Interviewer: The target is a bacterial response regulator transcription factor: MTRLLLLDDERVNGELLKLSLEMDGYTVTLCPGLSHARAAITADVSAFIIDHYLGQGETGLELLQEIRQGQTAAAPDSFVIVTSGDDRREEEALASGANMFLLKPFSPLKLSESIHQHLASSS

The starting nanobody, numbered sequentially along its chain, is: EVQLVESGGGLVQAGGSLRLSCVASGITVSTSQLAWYRQPPGNERDWVATIFGTFINYADSVKGRFTVSRDNAKNTLYLQMNSLEPEDTATYYCWDLGTKIWGQGTLVTVSS

Here is the predicted structure of the unmutated complex.
Amino acid sequence: MTRLLLLDDERVNGELLKLSLEMDGYTVTLCPGLSHARAAITADVSAFIIDHYLGQGETGLELLQEIRQGQTAAAPDSFVIVTSGDDRREEEALASGANMFLLKPFSPLKLSESIHQHLASSS
Amino acid sequence: EVQLVESGGGLVQAGGSLRLSCVASGITVSTSQLAWYRQPPGNERDWVATIFGTFINYADSVKGRFTVSRDNAKNTLYLQMNSLEPEDTATYYCWDLGTKIWGQGTLVTVSS
Repeated sequence: MTRLLLLDDERVNGELLKLSLEMDGYTVTLCPGLSHARAAITADVSAFIIDHYLGQGETGLELLQEIRQGQTAAAPDSFVIVTSGDDRREEEALASGANMFLLKPFSPLKLSESIHQHLASSS
Repeated sequence: EVQLVESGGGLVQAGGSLRLSCVASGITVSTSQLAWYRQPPGNERDWVATIFGTFINYADSVKGRFTVSRDNAKNTLYLQMNSLEPEDTATYYCWDLGTKIWGQGTLVTVSS
């Protein structure tokens, strides 16, 4: 069973993406904000999909940095995809240690393929 | 106290190669998230590369030409720069993400 954590403050978008990934065989924990995500991280999360902008001045890069610095239950080198509607955020995300950046709108199929390719190469 | 000391900069001809070093103290290079940045004359600092765990991210402008590596015994991060272009002229900085400490920089000048 492959577990994913999805951090997305847009409820409808997050639920649609969760459903799409679950149809592809993943188990998805959807988190609407940083506090929920911090509480939901476990060592068995195989990949993180993190929205850059979370509202109220918060960014998903905070969670990414916490993961990379060993401040969560996740392995510091966990696979993290950062998503944003603003392509100017790509360099910041990659500089902060994201494995991948996806510009919105993106295909759920492309997201699923990216996760699959990573997991197949890391087994 | 965390310190990062860059070295290896100098003058090099276009198409040439140069290796920069960042010697760390107060942190352990093998377990730290570290980055190279560069500041071209009169411009802002630009991200070059970040190493984290077993992964290395590169800026598009340097992919295929620059390589990051570590020497854990010397607690040193390296930047191998190949196929240098005049646009690579900059002061190069090492940066530790966890402590947010910068090195003092080393100047690379690429002549045409």

Designer: Every structure and outcome here is computed, and none has been confirmed by experiment.

Interviewer: Is F52L with N57S, both in the binder's CDR2, an upgrade?

Designer: No, it is predicted to be a large downgrade. In the starting binder, F52 rests against target R68 and G97, while N57 hydrogen-bonds to the backbone of target L94 and A98. Leucine lacks the flat ring and serine has less reach, which may explain why the candidate has no reliable placement on the target.

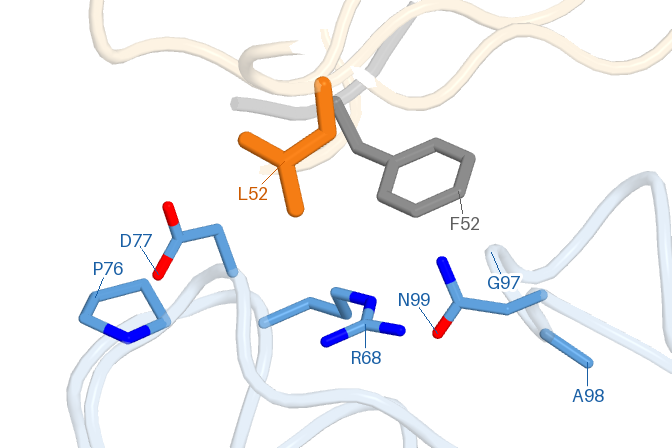
F52L near target R68, P76 and G97, with the old side chain gray, the new one orange and target residues blue. Throughout, dashed lines are the polar contacts of just the one model drawn; only those that persist from model to model count as bonds in the text.

Interviewer: Is F52L worth pursuing alongside L97V in CDR3?

Designer: No, predicted binding is far worse, with no trustworthy new contacts. Binder L97 only grazes target Q69 and S96, so I suspect the lost ring against target R68, though the two swaps aren't separated.

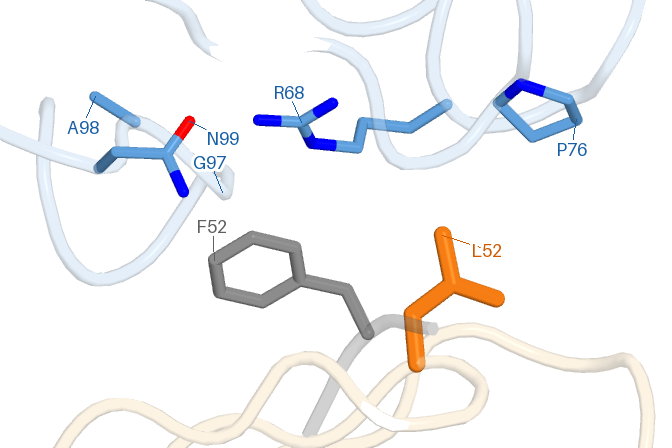
F52L beside target R68, G97 and A98.

Interviewer: Does a candidate with Q33E and F52Q bind less or more avidly than the running best?

Designer: Far less avidly, by prediction, and its position is uncertain. Binder Q33, in CDR1, lies against target R68 and hydrogen-bonds to the backbone of target S96. Glutamate might seem a good partner for arginine, but its side chain cannot donate a hydrogen bond. Meanwhile, F52Q removes the ring beside that same arginine.

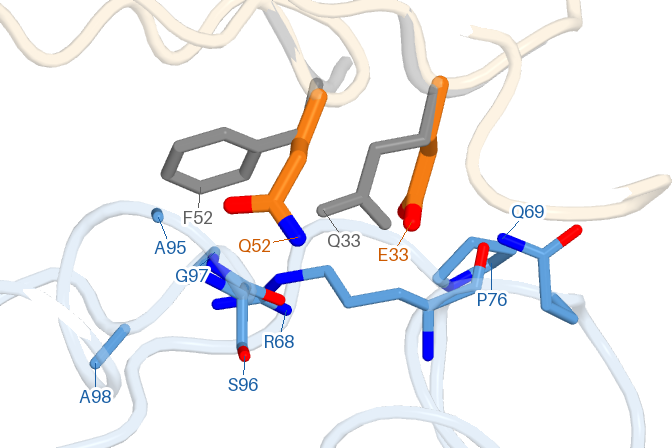
Q33E and F52Q overlaid on the earlier pose, near target R68, S96 and G97.

Interviewer: Real talk, is T50V with T54H bad news for binding?

Designer: Yes, predicted binding suffers badly, and no clear complex emerges. Binder T50 hydrogen-bonds to the backbone of target A95, and valine keeps its shape without the hydroxyl. Binder T54 only brushes target D77, though a bulkier histidine could also interfere.

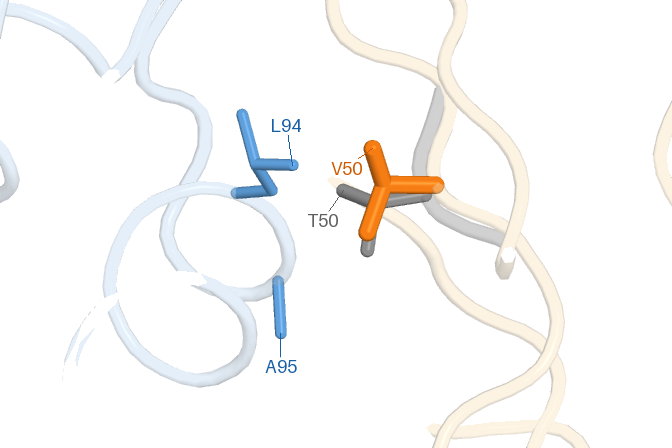
T50V overlaid on the earlier pose, beside target L94 and A95.

Interviewer: If the running best acquires F55L and N57I, which way does binding move?

Designer: Sharply downward in the prediction, with no dependable arrangement. Binder F55 makes only glancing contact with target N99 and H118. The likelier cost is at binder N57, since an isoleucine side chain cannot hydrogen-bond to the target backbone at L94 and A98.

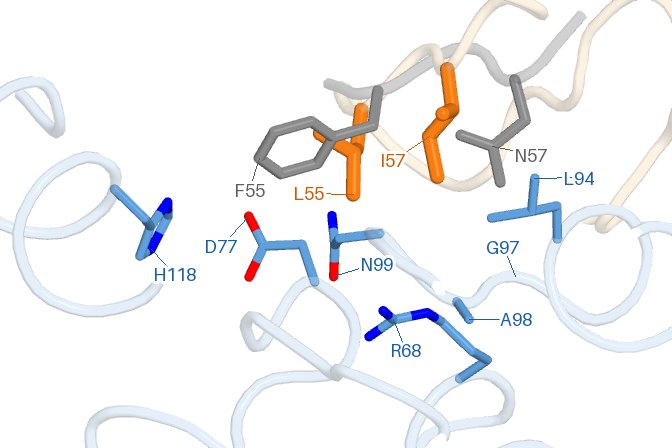
N57I and F55L among target L94, A98, N99 and H118.

Interviewer: Is F52S with F55Y an upgrade?

Designer: No, a steep predicted downgrade that leaves the binder's placement unresolved. Serine offers little to replace the ring lying against target R68 and G97. Tyrosine preserves the ring near target N99, but that evidently isn't enough.

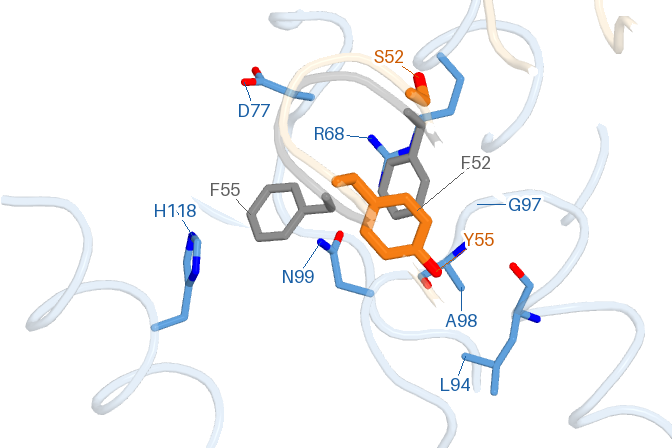
F55Y and F52S overlaid on the earlier pose, near target R68, G97 and N99.

Interviewer: Is the candidate combining F52L and N57Y worth pursuing?

Designer: No, it is expected to bind far worse, and it finds no convincing fit. The ring against target R68 goes again, and tyrosine may be too long for the space where binder N57 meets the target backbone. The starting design remains the running best.

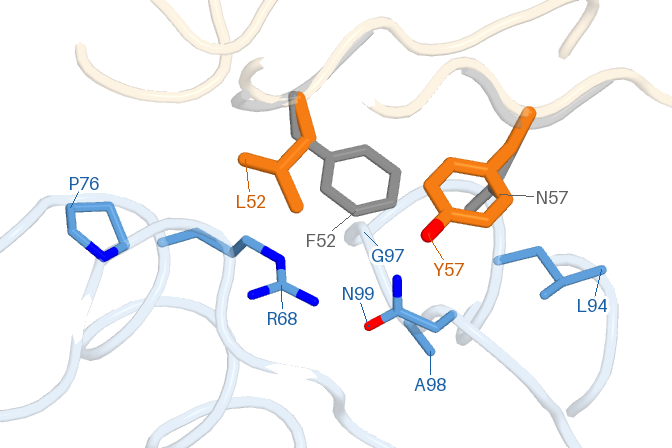
F52L and N57Y overlaid on the earlier pose, near target R68, L94 and A98.

Interviewer: With F55N and G98F, does the nanobody bind less or more avidly?

Designer: More avidly, the prediction says, so both swaps enter the running best. Binder G98 hardly reaches target Q69, whereas F98 packs against it. Binder N55 keeps a light touch on target N99 and loses the one on H118. Added surface against the target's Q69 helix is a plausible reason for the gain, but neither swap is tested alone.

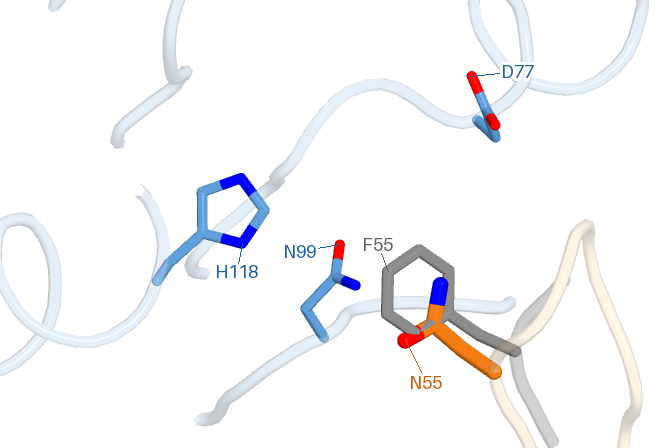
F55N near target D77, N99 and H118.

Interviewer: Frankly, are Q33D and T50F bad news for that design?

Designer: Yes, modelled binding falls a long way, with no credible complex. Binder T50 now both nestles against target A95 and bonds to its backbone, and phenylalanine brings bulk without a hydroxyl. Aspartate is shorter than binder Q33 and may lose its hold on target R68 and S96.

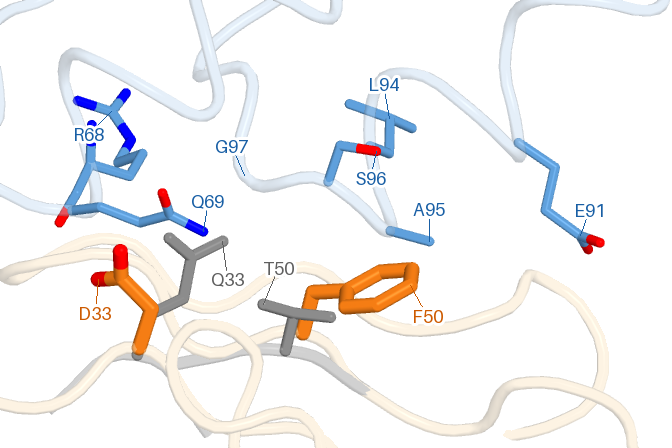
T50F and Q33D overlaid on the earlier pose, near target R68, A95 and S96.

Interviewer: Suppose the running best takes Q33I and L97N. Where does binding go?

Designer: Upward, as predicted, and this becomes the running best. Binder I33 gives up the hydrogen bond to target S96 but packs against both R68 and S96, so that bond appears dispensable. Binder N97 skims target Q65 and S96, where leucine skims Q69 and S96.

CDR2 adjusts too. Binder F52 trades target G97 for P76 and D77, and binder N55 gains a hydrogen bond to the backbone of target A98. The benefit may come from this wider resettling, and I can't assign it to either swap.

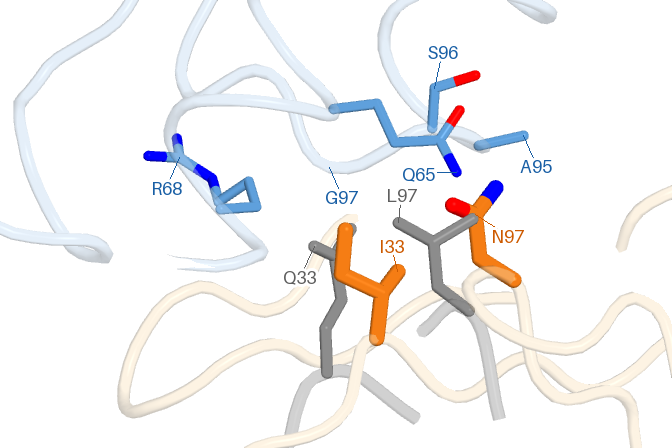
Q33I and L97N beside target Q65, R68 and S96.

Interviewer: Is F52S with N57G an upgrade from there?

Designer: No, it is a major computed downgrade, without a settled orientation. Serine can hardly cover target R68, P76 and D77 as binder F52 does. Glycine removes the side chain that leans on target L94 and bonds to the L94 and A98 backbone.

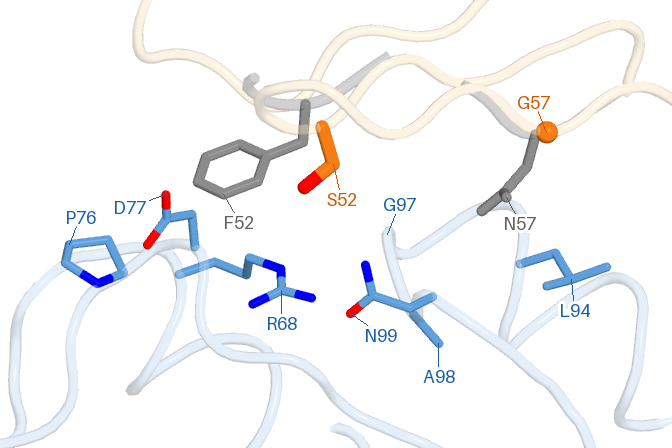
F52S and N57G overlaid on the earlier pose, near target R68, P76, D77 and L94.

Interviewer: Is I33P with N55F worth pursuing?

Designer: No, expected binding is much worse, and the new contacts can't be trusted. Proline may distort CDR1 where I33 meets target R68 and S96. Restoring binder F55 also removes the amide that now bonds to target A98 and sits against N99.

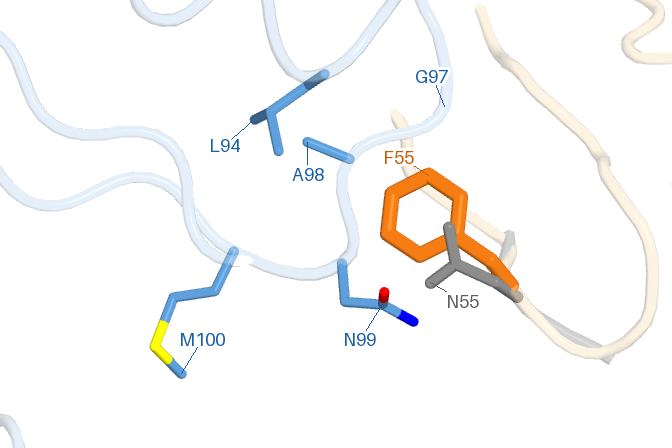
N55F overlaid on the earlier pose, beside target A98 and N99.

Interviewer: Do T50D and F98W make binding less or more avid?

Designer: Much less avid in the prediction, with no well-defined complex. Aspartate puts a charge where binder T50 fits against the backbone of target A95, which is probably costly. Tryptophan also enlarges the ring that now rests on target R68 and Q69.

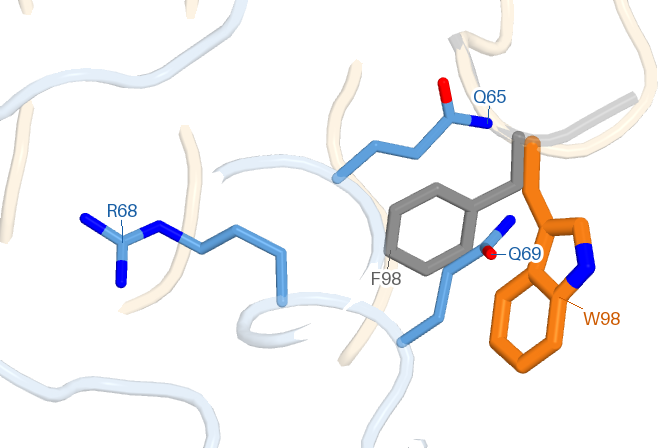
F98W overlaid on the earlier pose, near target Q65, R68 and Q69.

Interviewer: Straight answer, is T50S with F52H bad news?

Designer: Yes, predicted binding drops heavily and the placement becomes unreliable, although both swaps look conservative. Serine keeps the hydroxyl but loses a methyl near target A95. Histidine offers target R68, P76 and D77 a smaller, more polar ring. Either difference could matter.

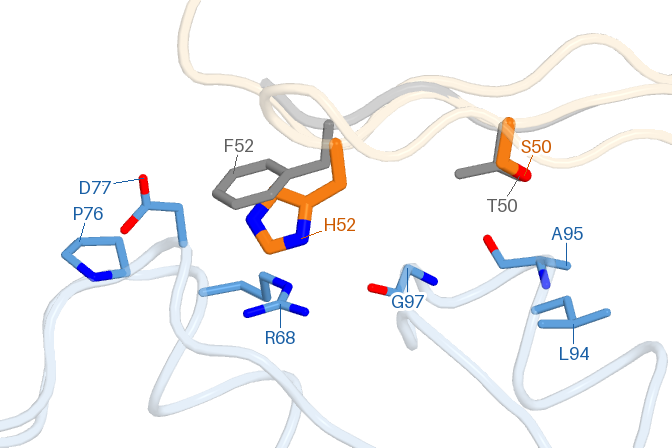
F52H and T50S overlaid on the earlier pose, near target R68, P76, D77 and A95.

Interviewer: If the running best picks up T50Y and F98L, which way does binding head?

Designer: Far downward, by prediction, with no firm position on the target. Tyrosine carries its hydroxyl much farther out than binder T50, probably too far for the bond to target A95. Leucine gives target R68 and Q69 less surface than binder F98 does.

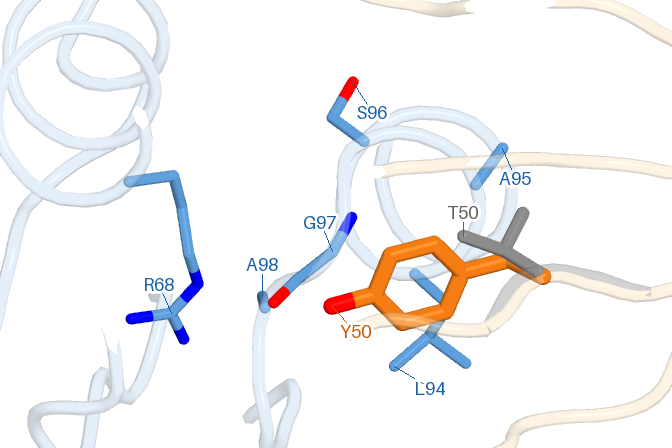
T50Y overlaid on the earlier pose, beside target L94, A95 and S96.

Interviewer: Is N57Y with N97L an upgrade?

Designer: No, a severe modelled downgrade, and the fit is again indeterminate. Binder N97 only brushes target Q65 and S96, and leucine is tolerated there in earlier designs. That points, without proof, to tyrosine disrupting the bonds from binder N57 to target L94 and A98.

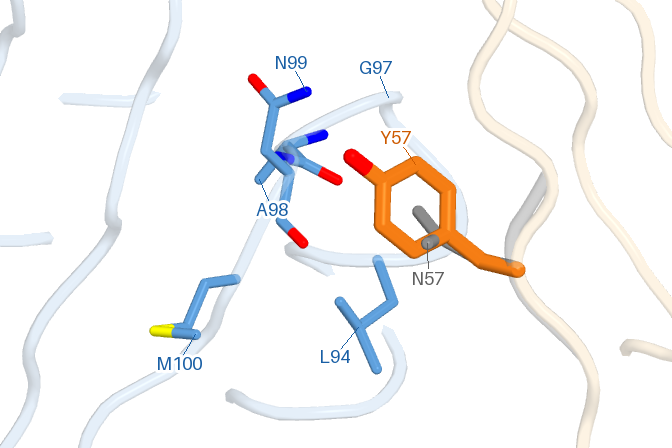
N57Y overlaid on the earlier pose, near target L94, A98 and N99.

Interviewer: Is the candidate with N55H and F98W worth pursuing?

Designer: No, it is predicted to bind worse, though it keeps a defined position. Binder W98 spreads over target Q65, Q69 and Q71 but leaves R68, and binder N97 gains a hydrogen bond to target Q65. However, binder H55 loses the bond to target A98 and only grazes N99, while binder F52 slips from target P76 and D77 back to G97. The new CDR3 contacts apparently don't repay those losses.

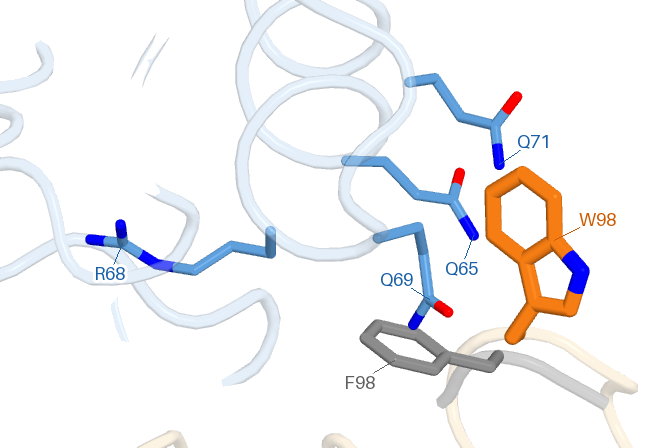
F98W among target Q65, R68, Q69 and Q71.

Interviewer: Which design comes out best overall?

Designer: The one carrying Q33I, F55N, L97N and G98F. Its interface is confidently modelled, and its predicted binding is far better than the starting design's.

Its sequence is: EVQLVESGGGLVQAGGSLRLSCVASGITVSTSILAWYRQPPGNERDWVATIFGTNINYADSVKGRFTVSRDNAKNTLYLQMNSLEPEDTATYYCWDNFTKIWGQGTLVTVSS

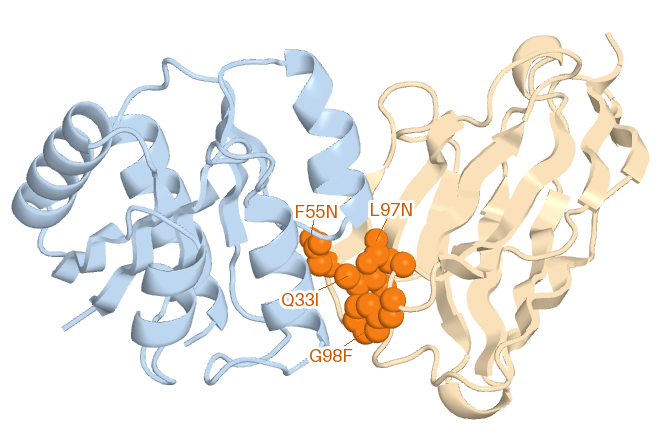
The final complex, with the target pale blue, the binder pale orange and the side chains from Q33I, F55N, L97N and G98F as orange spheres.

Interviewer: What does this target want from a binder?

Designer: The predictions favor compact, neutral hydrogen-bonding side chains along the target's exposed backbone: binder T50 for target A95, binder N57 for target L94 and A98, and binder N55 for target A98. Around target R68 they favor nonpolar packing from binder I33, F52 and F98, which also cover target S96, P76, D77 and Q69. The binder's framework W47 lies against target E91, L94 and A95, but no swap tests it.

They disfavor disturbing binder T50, F52 or N57, since every candidate that does so fares far worse. Swaps always come in pairs, so individual blame remains an inference. With that caution, the predictions favor keeping threonine at binder position 50, phenylalanine at 52 and asparagine at 57, avoiding acids or proline at 33, and declining extra CDR3 contact when it comes with a lost backbone bond in CDR2.